The starting design was a 66-residue minibinder whose two helices lay across the strands and adjoining loops of a polysaccharide biosynthesis/export family protein from Acidobacteriota.

Target sequence: MKLSAIGMYIWFIATIAIAQSPAEPPPTDDRLDYGIGIEDVLRVSVWGETALDLRARVRPDGKITVPLVNDIKVEGLTPEQVRQEITRRLSNYIREPNVTVSVEEINSFRVYVLGEVTRQGPINLFRPARILQVIASAGGITQYSKKEITILREEGGGERRIRIDYKKLLAGDPAQSNVFLKPGDTVLVD

Starting binder: SDIDDDIKLLKRYLRKLLERVKEARKRAKKNGDAGGAEEELRILAELLERLAELIRRLIRERRRRQ

Co-folded model of the target and the binder:
């Protein structure tokens, strides 16, 4: 007879539910911030100036082009920061411009999972996700894992390495945080 | 050191991925695209590129800390 796909799915859901336990305040670097990335699509609108409304894809150099103000570096900025910068530059041409900026498509939120997981590979995220969600999306850790997780993150010209003990994390150890991943992170499961 | 251990681990997974490439290429040669070998090779190529970049980054980081 048979283990049904439904049975495996129910087990997977139960694992996710455990991972959603109330979390203690995260360390400084696991706060949720969305930074605009390469290939994201922004919607920029200027009230009363429909000729300035645009849908802009972030170029490989991290910039978008906005009429009148030309190239603006947006990579790593939040949409609010981009709104403020566009407003500042447009003020040279339009009195008190009313600018809105939103992310129409998230295309840059790509993370990588390597090591003792069922499915190694890139994962495209459409919204911020925590480490446990990403491991679950990779099909969970394998029986061969030492349950030692390292998040490799490029930061400030250097490499940040975040160590997580998987067993302690699942047990709710306050020293272990179910941290949010950032675009470009690599999750290494040993 | 801690960073040396990370580099060793990444190199171990590089070797494992290369073995998977060999097996995927054998299947592709035998069966063409049947069985998903082309998709697997694309994923493995991306992971190999990522892994090489990570190793380079950690070696650079190790040098910076000397």
């Amino acid at each position: 007879m048979k283990l049904s796909a439904i049975g495996m799915y129910i087990w997977f859901i139960a694992t996710i539910a455990i991972a959603q336990s109330p979390a203690e305040p995260p360390p400084t670097d696991d706060r949720l911030d969305y930074g605009i990335g390469i290939e994201d699509v922004l919607r920029v609108s200027v009230w009363g100036e429909t000729a300035l409304d645009l849908r802009a894809r972030v170029r490989p150099d991290g910039k978008i082009t906005v009429p009148l103000v030309n190239d603006i570096k947006v990579e790593g900025l939040t949409p609010e920061q981009v709104r403020q910068e566009i407003t500042r530059r447009l003020s040279n041409y339009i009195r008190e411009p009313n600018v809105t900026v939103s992310v129409e498509e998230i295309n840059s939120f790509r993370v990588y999972v390597l090591g003792e997981v069922t499915r190694q590979g890139p994962i495209n995220l459409f919204r911020p996700a925590r480490i446990l969600q990403v491991i679950a999306s990779a099909g969970g850790i394998t029986q061969y894992s030492k349950k030692e997780i390292t998040i490799l993150r490029e930061e400030g010209g250097g490499e940040r390495r975040i160590r997580i003990d998987y067993k302690k994390l699942l047990a709710g150890d306050p020293a272990q945080s179910n941290v949010f991943l950032k675009p470009g992170d690599t999750v290494l499961v040993d | 050191s801690d960073i040396d251990d990370d580099i060793k681990l990444l190199k171990r997974y590089l070797r494992k991925l290369l073995e998977r490439v060999k097996e995927a290429r054998k299947r592709a040669k035998k069966n063409g695209d049947a069985g998903g070998a082309e998709e697997e090779l694309r994923i493995l190529a991306e992971l190999l590129e990522r892994l090489a970049e990570l190793i380079r980054r950690l070696i650079r980081e190790r040098r910076r800390r000397q």

Structures and binding outcomes alike were computed, and nothing was measured.

The binder's L9, L10, Y13, L47, L51 and L54 covered a nonpolar patch around the target's L114, L152 and L188. At its rim, the binder's D6, R12, K16, E46 and R57 formed salt bridges. This design was the first running best, and each candidate was made from, and compared with, the running best of the moment.

The first candidate, D6->N/L54->F, greatly reduced predicted binding. D6 had paired with the target's R161 and R163, while L54, on the second helix, had rested on the target's L152 and T186. Lost charge or added bulk could have been responsible, but the candidate could not be placed reliably.

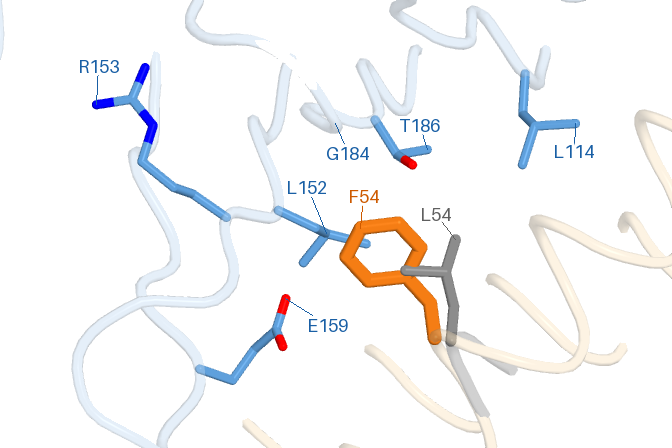
L54->F is laid onto the earlier design's pose near the target's L152 and T186, with the old side chain gray, the new one orange and target residues blue. Only one of the repeated predictions is pictured each time, with dashes for its possible hydrogen bonds; the text counts only contacts that most of the models share.

With R20->M/R50->H, predicted binding was essentially unchanged. Either residue at binder position 20 only grazed the target's Q120. Histidine kept R50's packing on the target's Y112 and hydrogen bond to T186, but lost its bond to the G184 backbone, which suggested that bond was dispensable. Neither edit was kept.

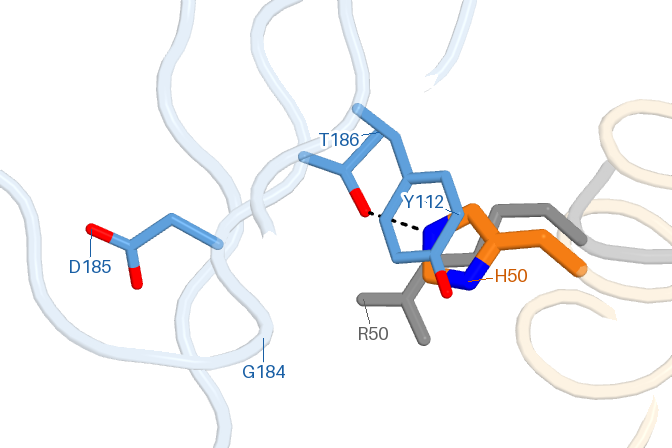
R50->H is shown with the target's Y112, G184 and T186.

L9->Q/E46->L reduced predicted binding. On the first helix, glutamine traded packing on the target's L188 and D190 for a hydrogen bond to D190. On the second, leucine could replace neither the glutamate's salt bridge to the target's R110 nor its hydrogen bond to Y112. Either loss might have mattered.

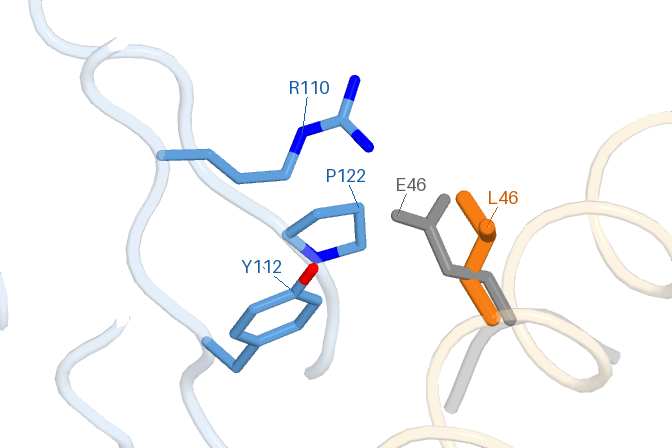
E46->L is shown with the target's R110, Y112 and P122.

L9->I/R12->L improved predicted binding and became the running best. Isoleucine kept a nonpolar side chain against the target's L188. L12 made no lasting contact, so the salt bridge to the target's D190 disappeared, but the binder's Y13 gained a hydrogen bond to that aspartate. Removing the arginine may have freed D190 for the tyrosine, although the edits were not tested apart.

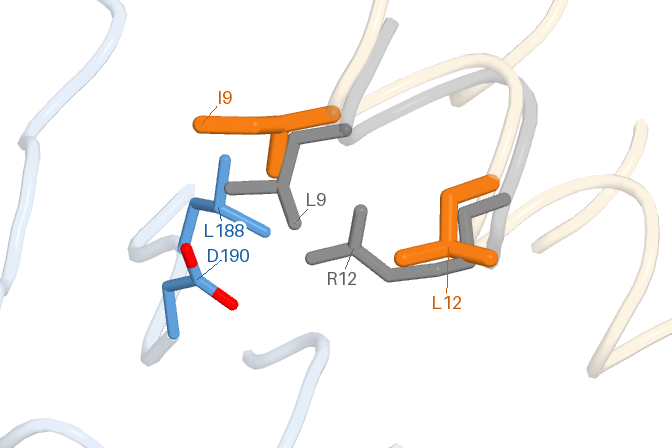
L9->I/R12->L is shown with the target's L188 and D190.

Next came I43->D/R50->H, and predicted binding improved. Where I43 had only skimmed the target's Q120–P122 stretch, aspartate settled against P122. H50 again held the target's Y112 and T186, while the binder's E46 and L47 added packing on R110 and Y112, respectively. The histidine's earlier neutral showing hinted at a role for D43, without isolating it. Both edits were carried forward.

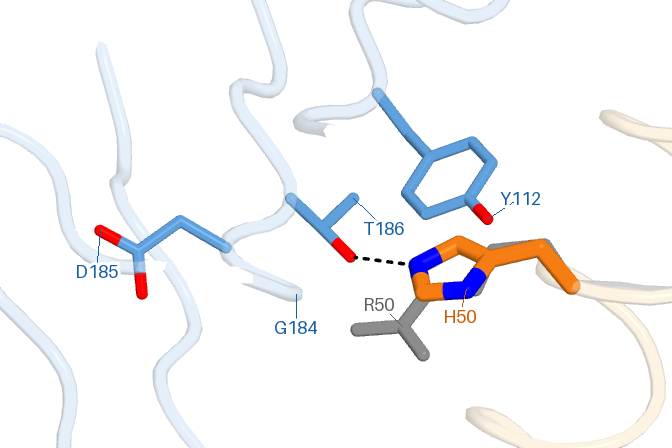
R50->H is shown beside the target's Y112, G184 and T186.

Predicted binding was sharply reduced by E46->D/H50->Y. Tyrosine preserved the histidine's contacts, but D46 lost its hold on the target's R110, Y112 and P122. Aspartate has the same charge as glutamate and is one carbon shorter, so reach was a plausible problem, though the larger ring at position 50 may have contributed.

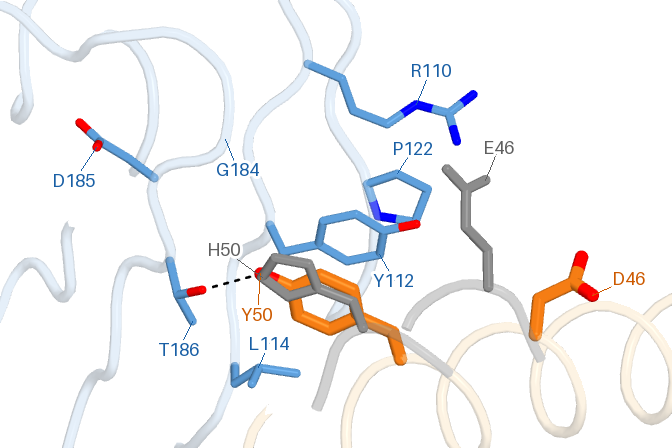
E46->D/H50->Y is shown with the target's R110, Y112, P122 and T186.

L44->I/L51->F also brought a large reduction in predicted binding, and no dependable pose emerged. L44 had been marginal, brushing the target's Q120, whereas L51 had sat on L114 in the nonpolar patch. Phenylalanine may have crowded that spot, or the beta-branched isoleucine may have disturbed the helix.

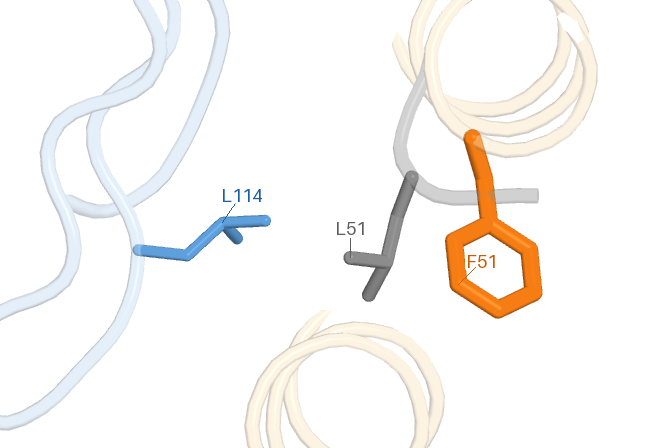
L51->F is shown with the target's L114.

For H50->Y/L58->M, predicted binding was greatly reduced. H50 had engaged the target's Y112 and T186, and L58 had leaned on E159, but the candidate's placement was too uncertain to reveal new contacts. Both candidates with Y50 had fared badly, which cast suspicion on the tyrosine without proving it responsible.

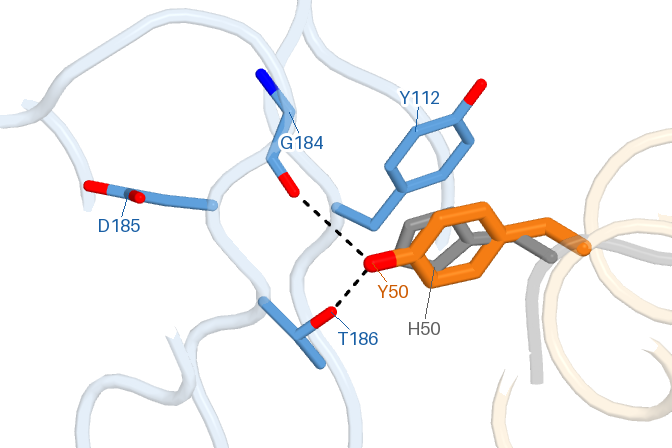
H50->Y is shown with the target's Y112, G184 and T186.

D43->A/H50->R reduced predicted binding. Arginine recovered its hydrogen bond to the target's G184 backbone, while alanine scarcely reached P122. Since arginine and histidine had seemed roughly interchangeable, the loss of D43 was the likelier cause.

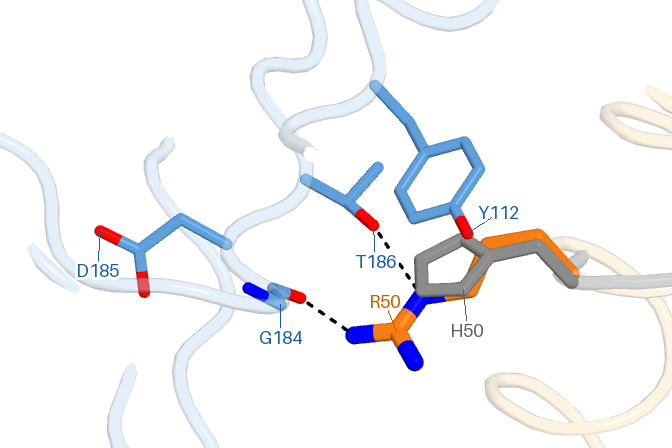
H50->R is shown with the target's Y112, G184 and T186.

The pair D6->N/E46->V left predicted binding reduced. N6 hydrogen-bonded to the target's R161 in place of two salt bridges, and the binder's D2 picked up a bridge to that arginine. Valine retained only the packing on the target's P122, leaving R110 and Y112 without their glutamate partner, as in the other replacements of E46.

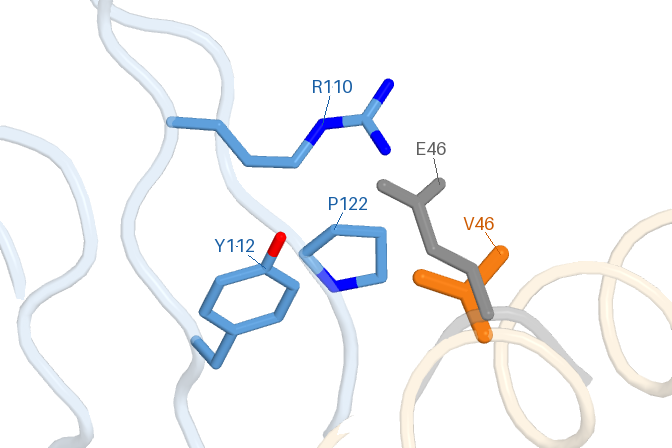
E46->V is shown with the target's R110, Y112 and P122.

D43->P/R57->Y reduced predicted binding steeply. Proline made little contact with the target's P122 and could have strained the second helix. Tyrosine packed on the target's E154 and E159 and hydrogen-bonded to the backbone of G158 and E159, but lacked the positive charge that had paired R57 with both glutamates.

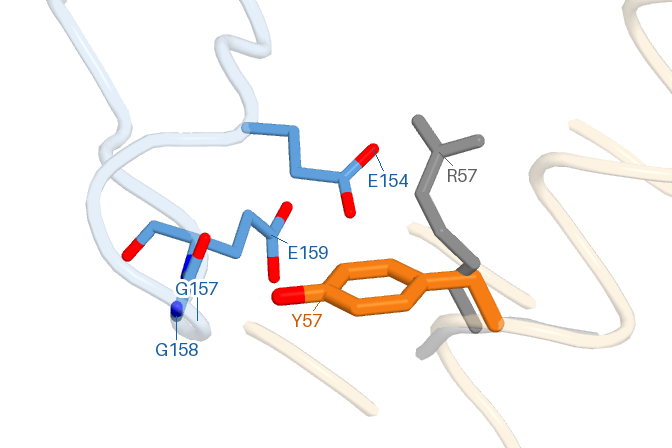
R57->Y is shown with the target's E154, G158 and E159.

After N31->F/R57->K, predicted binding was much reduced. Binder position 31 had no persistent target contact in either form. Lysine kept the salt bridge to the target's E154 but not the one to E159, and the binder shifted on the target. Arginine's broad charged tip may suit this acidic pair better, though an indirect effect of F31 remained possible.

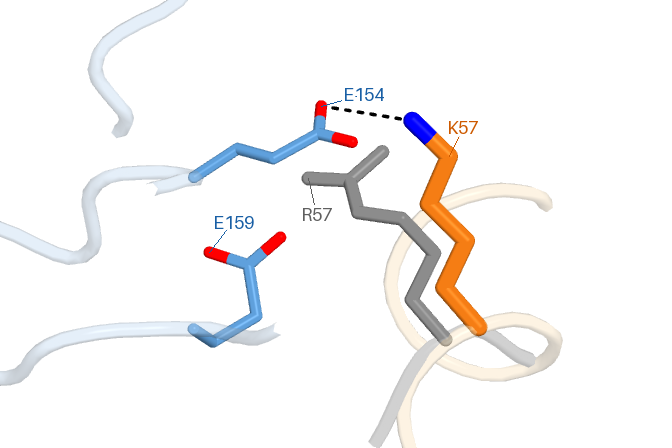
R57->K is shown with the target's E154 and E159.

D6->T/E40->R improved predicted binding, giving a new running best. Threonine still packed on the target's R161, and although the aspartate's salt bridges were gone, the binder's D2 now paired with R161. R40 hydrogen-bonded to the target's Q120 backbone, where E40 had made no stable contact. The gain could have come from that added anchor, the rearranged charges or both.

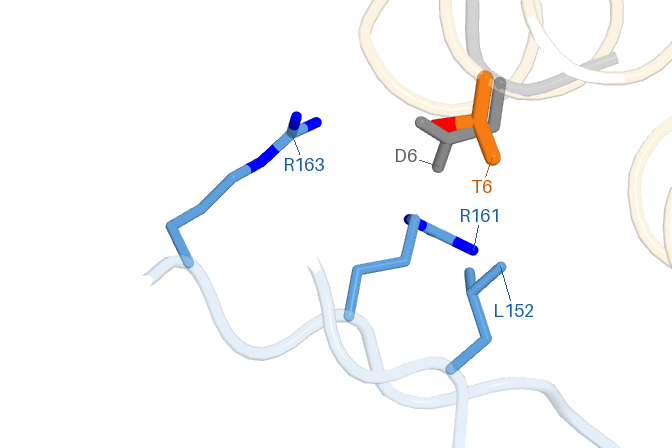
D6->T is shown with the target's R161 and R163.

With Y13->V/R57->H came a large reduction in predicted binding. Valine still touched the target's L114 and G115, but gave up the tyrosine's packing on L188 and D190 and its hydrogen bond to D190. Histidine, shorter than arginine and mostly uncharged, lost hold of the target's E154 and E159. Both helices had thus lost an anchor.

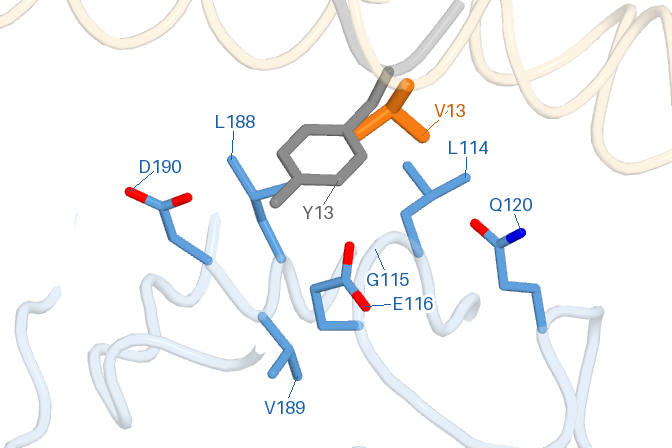
Y13->V is shown with the target's L114, G115, L188 and D190.

T6->E/L44->T strongly reduced predicted binding. E6 formed a salt bridge with the target's R161, but the binder's D2 lost its bridges to R161 and R163, so the two acids may have competed. T44 lost the leucine's faint contact with the target's Q120 and may have weakened the helix. These contacts did not fully explain so large a drop.

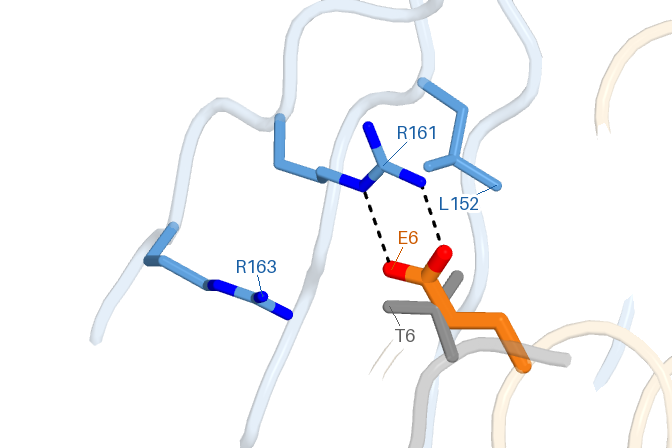
T6->E is shown with the target's R161 and R163.

The best design overall carried D6->T/L9->I/R12->L/E40->R/I43->D/R50->H. Its predicted binding was greatly improved over the start, and its interface was modelled with confidence.

Final binder: SDIDDTIKILKLYLRKLLERVKEARKRAKKNGDAGGAEERLRDLAELLEHLAELIRRLIRERRRRQ

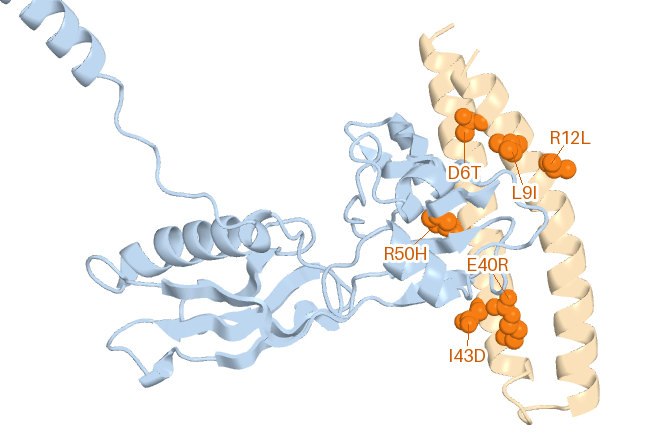
The final complex is shown with the target pale blue, the binder pale orange and side chains that differ from the start as orange spheres.

The predictions favored a nonpolar centre, with the binder's I9, L10, L47, L51 and L54 covering the target's L114, L152 and L188, and Y13 reaching across to bond with D190. At the rim, they favored a full-length glutamate at binder position 46 for the target's R110 and Y112, and arginine at 57 for E154 and E159. Histidine or arginine served at 50, while the binder's D43 and R40 lined the target's Q120–P122 stretch. Near the target's R161 and R163, the preferred arrangement was the binder's D2 beside a small, neutral T6.

The predictions argued against phenylalanine at binder positions 51 and 54, tyrosine at 50, beta-branched residues at 44, and replacing Y13, D43, E46 or R57. Because edits always came in pairs, these remained inferences, best supported where several different substitutions agreed, as at 46 and 57.